Client: The target is a protein listed as UDP-glucose.

Target sequence: MAPVQVKKICCIGAGYVGGPTCAVIALKCPDIQVTIVDLNQARVDAWNSPDFALPIYEPGLVDVVKEARGRNLFFSTDVDKGIQEADLIFVSVNTPTKKSGVGAGLLLT

Starting binder: MSSRVEVDLGGFILIFEYDDEEDSIKIFLKNKKTKEIEFIGQDPDIKIIIKNSDKPKEFKPPLKKR

Predicted structure:
């Protein structure tokens, strides 16, 4: 295994999976910067909404975003910058047809 | 032959593991101190790129089998 010290994660796709999963990573790992990038400005604006009108409803997700956003969780349309700065890149742009995994580990407790 | 990638995040290990029954990548966080493993998501089409190694490597999920 390559010895990679990850400090910055970029998730391409702020949708059903990329948003909640990466938000949990940011919550659990405060020393890791997690930037979720998506070309859809309206979706990024929703993730950044000051009243937490998130584009995805999952139990507990708002609490995760409230704690991590602005600390080490960021949503942006600047895909190129996100890719350039990241040590680890997720590409998760698929429209979900399956259950989100966020609720199984985090939201059910 | 299953594909599995682990990324050290300091206090946690981020684990990507292919599940051949669901044909998707399961994503876990393992707490390094307590050894507890939490399922945090899955994605059938996730692509993972790790840049800070001798050679960048790309993890792609296996193609769906019949």
């Amino acid at each position: 295994m390559a010895p990679v010290q990850v400090k910055k994660i970029c998730c391409i796709g702020a949708g059903y999976v990329g948003g909640p999963t990466c938000a949990v990573i940011a919550l659990k790992c405060p020393d890791i910067q997690v930037t979720i990038v998506d070309l859809n400005q309206a979706r990024v604006d929703a993730w950044n909404s000051p009243d937490f009108a998130l584009p995805i409803y999952e139990p507990g997700l708002v609490d995760v975003v409230k704690e991590a956003r602005g600390r080490n969780l960021f949503f942006s349309t600047d895909v190129d910058k996100g890719i350039q700065e990241a040590d680890l890149i997720f590409v998760s742009v698929n429209t979900p047809t399956k259950k989100s995994g966020v609720g199984a580990g985090l939201l059910l407790t | 032959m299953s594909s599995r990638v682990e990324v050290d995040l300091g206090g946690f290990i981020l684990i990507f593991e292919y599940d051949d029954e669901e044909d998707s990548i399961k994503i876990f966080l393992k707490n390094k101190k307590t050894k507890e493993i939490e399922f945090i998501g899955q994605d059938p089409d996730i692509k993972i790129i790790i840049k800070n190694s001798d050679k960048p490597k790309e993890f792609k999920p296996p193609l769906k089998k019949r």

Consultant: The structures and the effects on binding are all computed predictions, untested by experiment.

Client: What do the binder mutations L29F and E38L do?

Consultant: Together they are predicted to impair binding. Binder F29 keeps leucine's contacts with target I25 and K28 and adds C29, while L38 trades a salt bridge to target K28 for packing against L108. Binder I40 also loses its backbone hydrogen bond to target T21. The lost charge pair or the bulkier ring could be responsible. The starting binder remains the parent sequence.

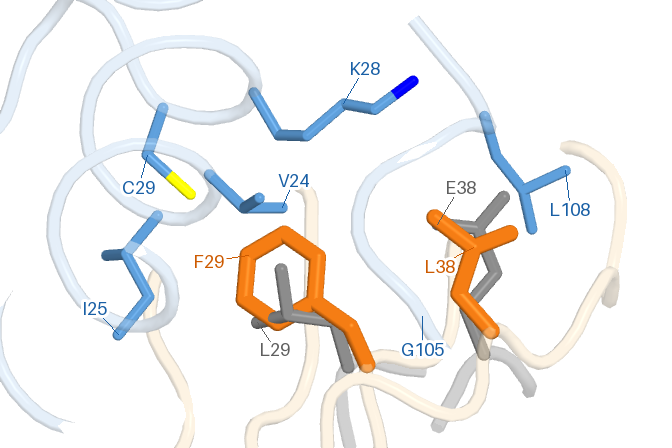
L29F and E38L are shown with old side chains in gray, new ones in orange, and target residues including I25, K28, C29 and L108 in blue. Only one of the repeated predictions is pictured each time, with dashes for its possible hydrogen bonds; a bond that most other predictions lack is treated as absent in the text.

Client: How about D43S with K60A?

Consultant: Predicted affinity increases, and this candidate becomes the parent sequence. On the binder's fourth strand, S43 still touches target V17 but gives up aspartate's hydrogen bond to S92. Binder position 60 has no stable contact either way. Elsewhere, binder D8 gains backbone hydrogen bonds with target V4 and V6. That pairing may help, though neither mutation can be credited alone.

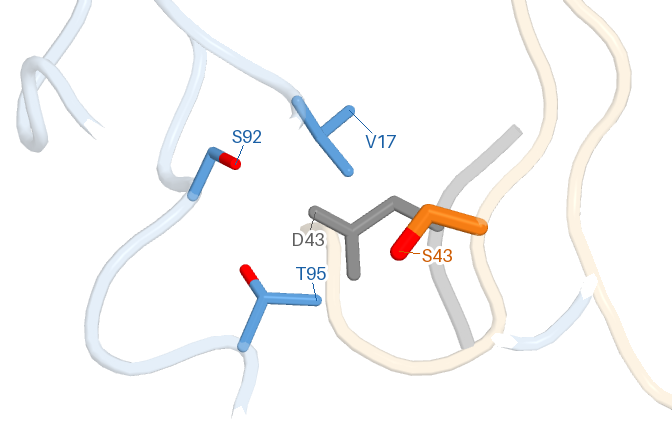
D43S is shown with target V17, S92 and T95.

Client: And E22W with E38D?

Consultant: The pair is predicted to be neutral and is not kept. Tryptophan at binder loop position 22 loses a salt bridge to target K99 and finds no lasting partner, suggesting that this bridge is dispensable. Binder D38, though shorter than glutamate, still pairs with target K28.

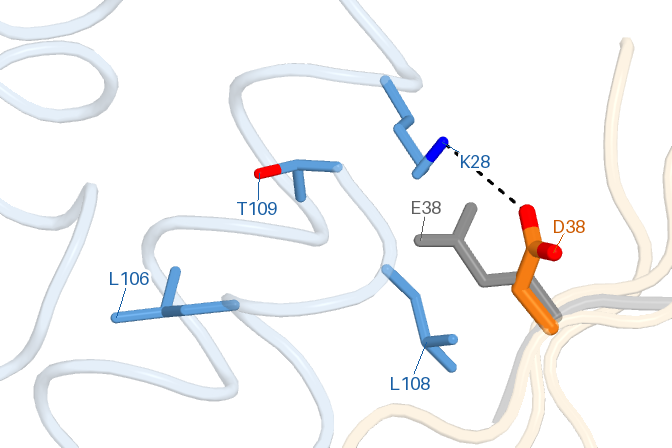
E38D is shown with target K28, L108 and T109.

Client: What happens with K47R and N52D?

Consultant: Predicted affinity is essentially unchanged, so the parent sequence stays. Binder position 47, on the fifth strand, bonds to target V91 backbone to backbone, which arginine does just as lysine does. Binder D52 loses asparagine's hydrogen bond to the backbone of target Q5, at no apparent net cost.

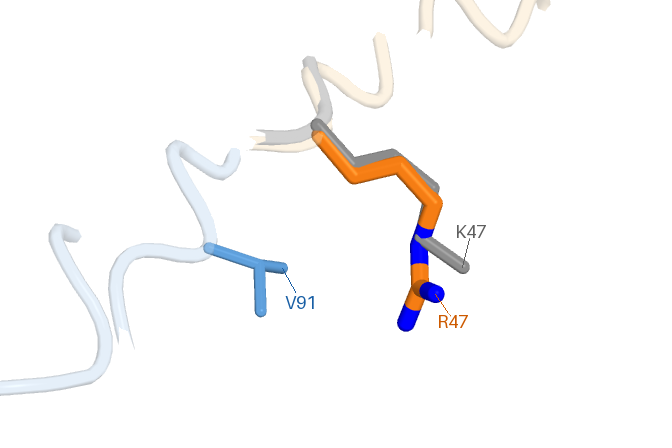
K47R appears beside target V91.

Client: What about M1N and V7A?

Consultant: They are predicted to be beneficial, and both enter the parent sequence. Binder position 1 has no regular partner before or after. On the binder's first strand, A7 keeps valine's contact with target V6 but no longer reaches L88, while binder D45 gains contact with target N94. A smaller side chain might let the strand settle, but the contacts offer no clear explanation.

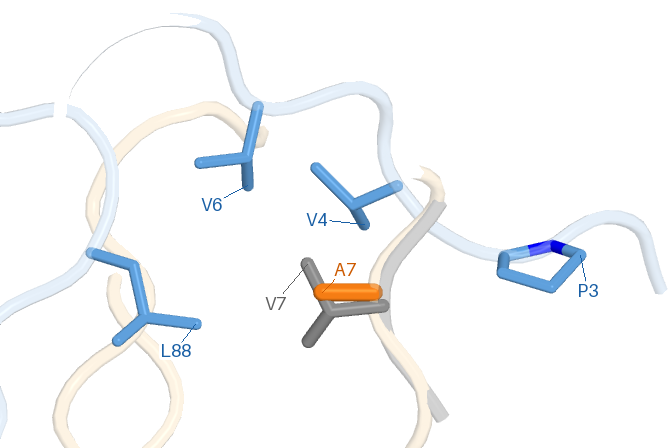
V7A is shown with target P3, V4, V6 and L88.

Client: How does a candidate with D45N and K47R fare?

Consultant: It is predicted to be neutral and is set aside. Binder D45 rests against target N94, whereas N45 only brushes the target stretch from V91 to P96. Binder R47 loses lysine's packing against target V91 but preserves the backbone bond.

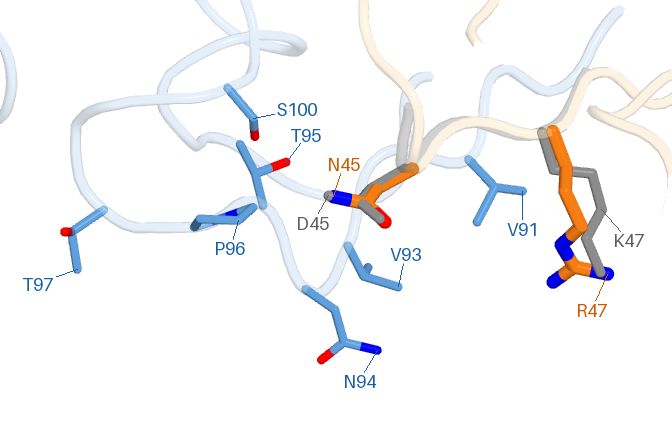
D45N and K47R are shown with target V91, N94, T95 and P96.

Client: And K47R paired with S3E?

Consultant: Predicted affinity holds level, and neither mutation is retained. Binder position 3 forms no lasting contact as serine or glutamate. Here binder R47 keeps both the packing and the backbone bond with target V91, so these two long, positive side chains look interchangeable.

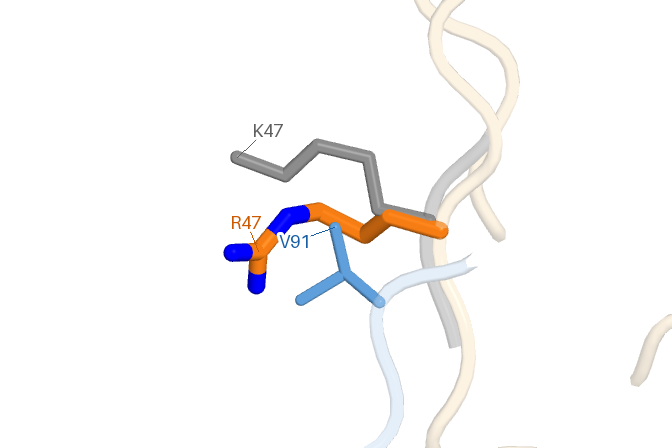
K47R is drawn next to target V91.

Client: What comes of L29F with P44V?

Consultant: Predicted affinity is lower, so the parent sequence stands. Binder F29 reaches target I25 and C29 as well as K28, and V44 meets target P96 where proline had no stable partner. However, binder I27 and I40 both lose hold of target T21. Both candidates carrying F29 fare worse, which suggests that the ring disturbs the fit against this target helix, although it is never changed alone.

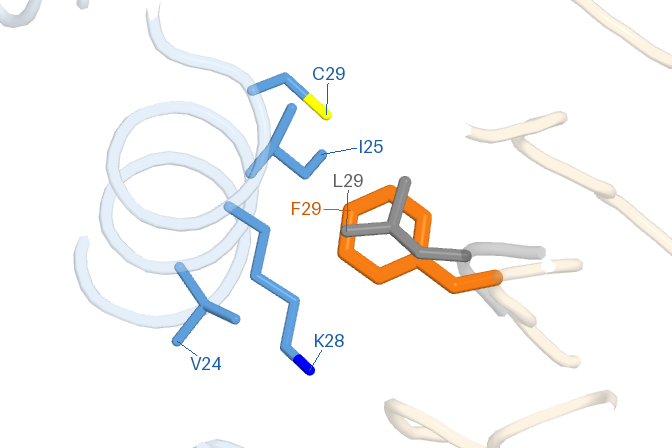
L29F is shown with target V24, I25, K28 and C29.

Client: What about L9W, K47I and I49M together?

Consultant: They are predicted to be strongly deleterious and are discarded. In the parent sequence, L9 nestles among target V6, I9, C29 and I32, while K47 and I49 pair with the backbone of target V91 and I89. This candidate cannot be placed reliably on the target, so its contacts are unknown. Tryptophan may overfill the leucine's hydrophobic site, but the strand mutations could also contribute.

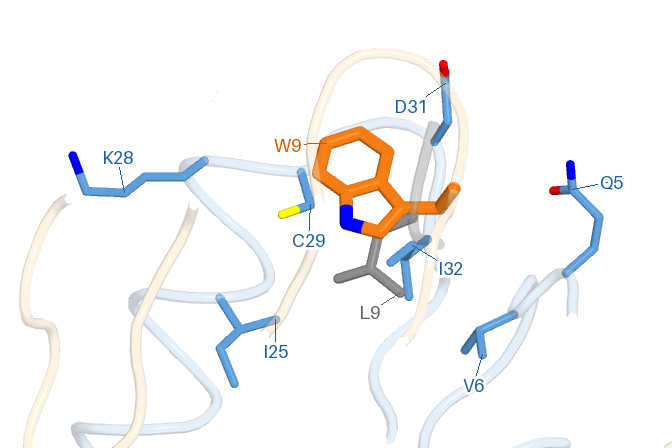
L9W is shown with target V6, I25, C29 and I32.

Client: And D45N with K65R?

Consultant: These are predicted to be harmless but bring no gain, so they are left out. Binder N45 again exchanges packing against target N94 for glancing contacts, and position 65 has no settled partner. Binder I40 loses its backbone hydrogen bond to target T21, so that loss alone probably does not explain the F29 results.

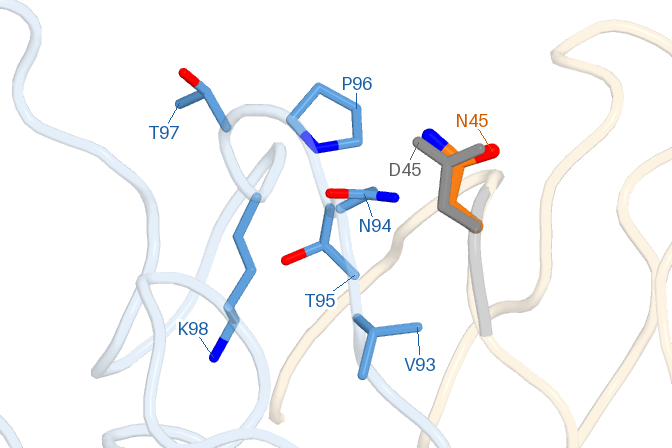
D45N is shown with target V93, N94, T95 and P96.

Client: What if D45N comes with N52D and K57I?

Consultant: Predicted affinity is higher, and all three join the parent sequence. Binder position 45 shifts from target N94 to T95. Binder D52 gives up hydrogen bonds to target Q5 and D87 and only grazes V4, as does I57, where lysine had no stable contact. Binder K51 moves its packing from target I89 to A86. These contacts do not readily explain the gain. D45N and N52D each appear in neutral candidates, so K57I or the combination may matter.

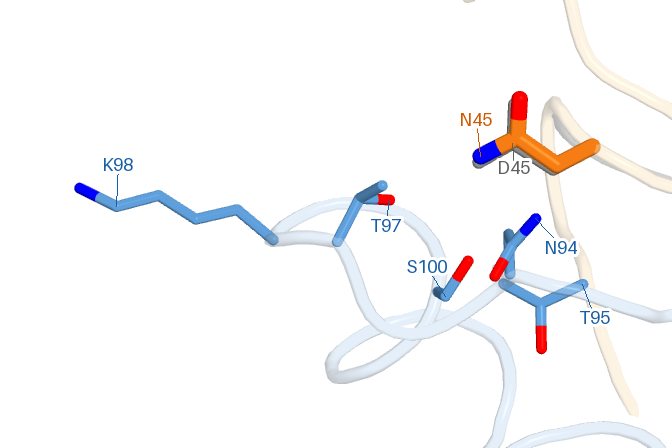
D45N is shown with target N94, T95 and T97.

Client: How do S2Y and R66N fare?

Consultant: They are predicted to be neutral, leaving the parent sequence as it is. Both sit at the binder's ends, where neither the old nor the new side chains engage the target consistently.

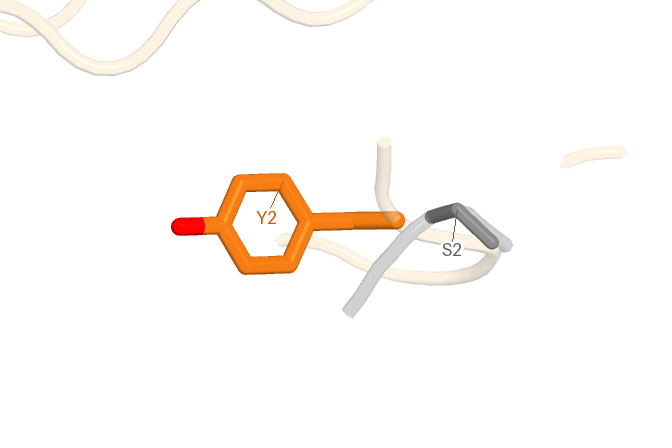
S2Y is shown with no target residue near enough to draw.

Client: What about I46M and I49L?

Consultant: This pair is predicted to be harmful and is dropped. Binder M46 keeps isoleucine's contact with target F90 but loses S92. Binder L49 retains the backbone bond to target I89 and adds packing there. Shape may matter here, since isoleucine branches near the backbone and favors extended strands, but the two effects cannot be separated.

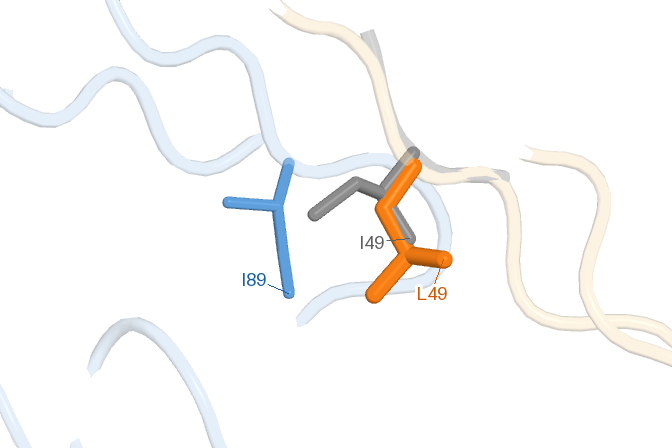
I49L appears beside target I89.

Client: And S2Y, K65R and R66N together?

Consultant: Predicted affinity is about the same, and none is carried forward. These terminal binder positions lack stable target contacts before and after, which probably explains their tolerance.

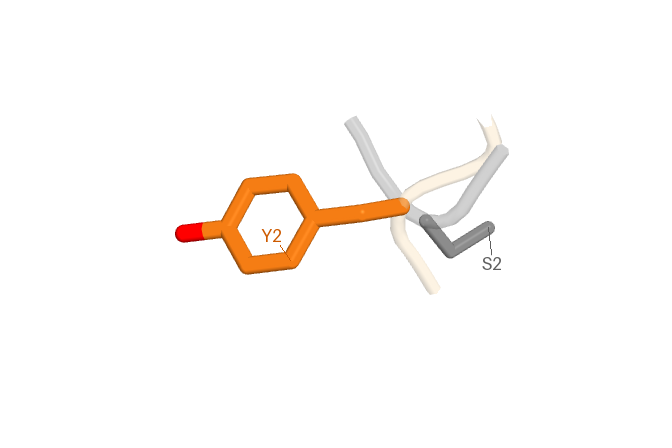
S2Y is drawn without target residues, as none lies close enough.

Client: What do P44L and I48E do?

Consultant: Predicted affinity decreases sharply, so the parent sequence stays. Binder I48 lies against target L88, but E48 has no lasting contact, and the binder sits differently on the target. Binder L44, replacing an unengaged proline, only skims target V102 and G103. A charge facing a hydrophobic strand is a plausible cause, though losing proline's rigidity may contribute.

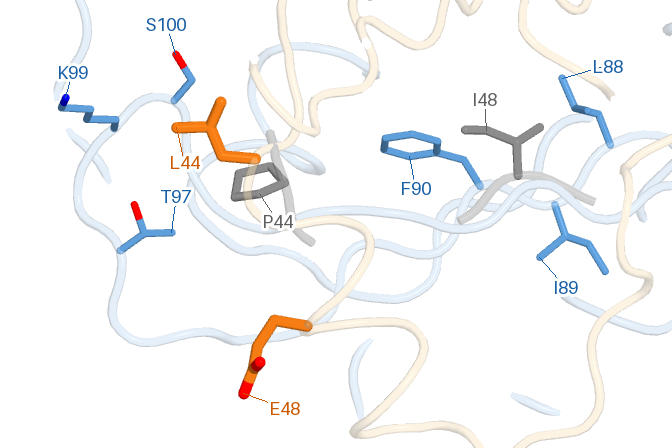
P44L and I48E are shown with target L88, I89, F90 and T97.

Client: How about E38D with K64L?

Consultant: The candidate is predicted to be neutral and is not adopted. Binder D38 preserves the salt bridge to target K28, and position 64 has no regular partner either way. Charge seems more important than length at binder position 38.

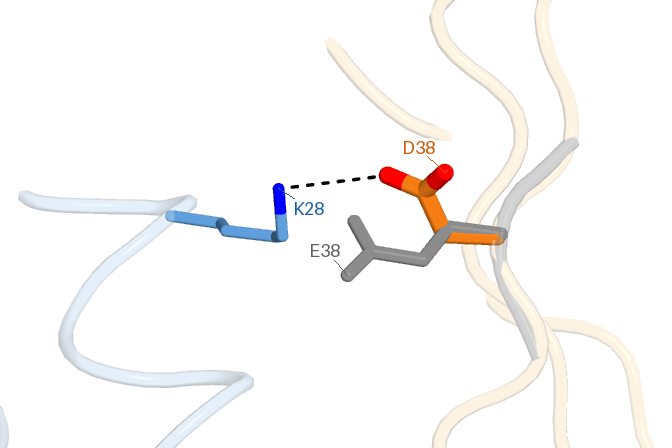
E38D is shown with target K28, with the old binder laid onto the new pose.

Client: And S43A with N45G?

Consultant: Predicted affinity hardly moves, and the parent sequence is unchanged. Binder A43 touches target V17 as serine does, suggesting that the hydroxyl is unnecessary. Binder G45 loses asparagine's packing against target T95 and just brushes V91. Binder I27 and I40 also stop packing against target T21, without an evident penalty.

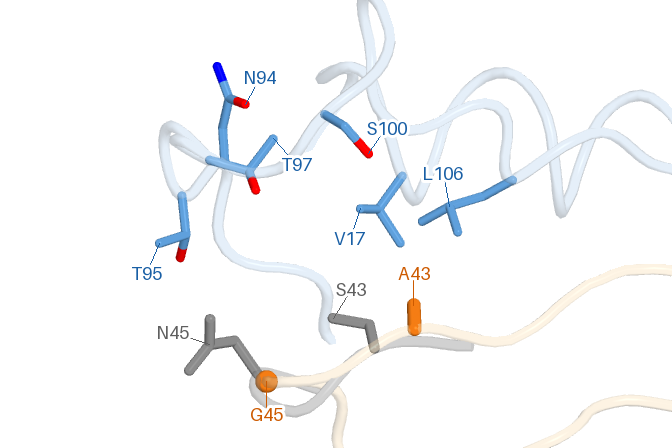
S43A and N45G are shown with target V17, N94 and T95.

Client: What about F16L and E38D?

Consultant: They are predicted to be harmless, with no advantage to carry forward. On the binder's second strand, L16 keeps phenylalanine's contact with target F90 but loses L88, while binder D38 still pairs with target K28. Binder I48 gains contact with target F90, perhaps compensating for the missing ring.

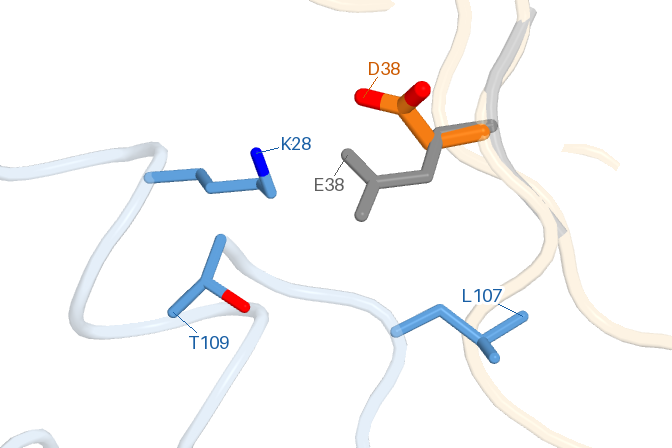
E38D is shown with target K28, L107 and T109.

Client: What happens with S43Q and N45V?

Consultant: They are predicted to impair binding and are not kept. Binder Q43 still touches target V17, adding hydrogen bonds to its backbone and to T21, plus packing against F90. Binder position 45 moves from target T95 to F90 as well, while binder I46 loses that ring and contacts target V91. The new side chains may displace a better-fitting isoleucine, so extra contacts need not help.

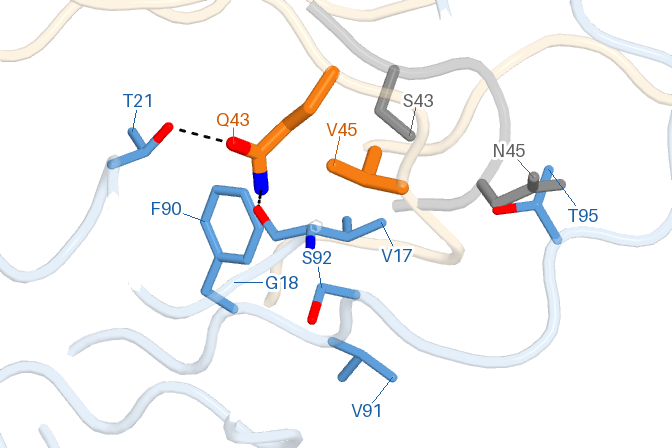
S43Q and N45V are shown with target V17, T21, F90 and V91.

Client: Which candidate is best overall?

Consultant: The one carrying M1N, V7A, D43S, D45N, N52D, K57I and K60A. Its predicted affinity is much higher than the starting binder's, and its interface is modeled with confidence.

Final binder: NSSRVEADLGGFILIFEYDDEEDSIKIFLKNKKTKEIEFIGQSPNIKIIIKDSDKPIEFAPPLKKR

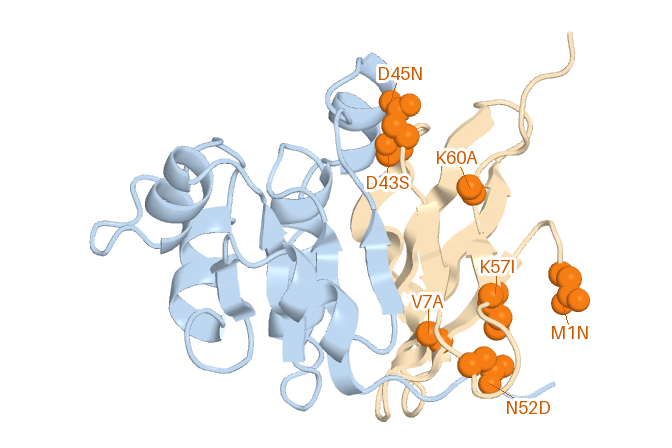
The final complex shows the target in pale blue and the binder in pale orange, with side chains that differ from the start as orange spheres.

Client: What does this target want from a binder?

Consultant: The predictions favor backbone pairing around a hydrophobic face. Binder D8 pairs with target V4 and V6, and binder K47, I49 and K51 with target V91, I89 and D87, respectively. The face needs well-fitted nonpolar side chains: binder L9 against target V6, C29 and I32; binder L14, I27 and I40 along the target helix bearing T21 and I25; and binder F16, I46 and I48 over target L88 and F90, with leucine tolerated at 16.

On the binder, they also favor either acidic residue at 38 to meet target K28, small residues at 7 and 43, and lysine or arginine at 47, while the termini tolerate change. Because the mutations come in groups, the warnings are inferences: avoid bulky rings at binder positions 9 and 29, a charge at 48, replacing the isoleucines at 46 and 49 together, and crowding target F90 from binder positions 43 and 45.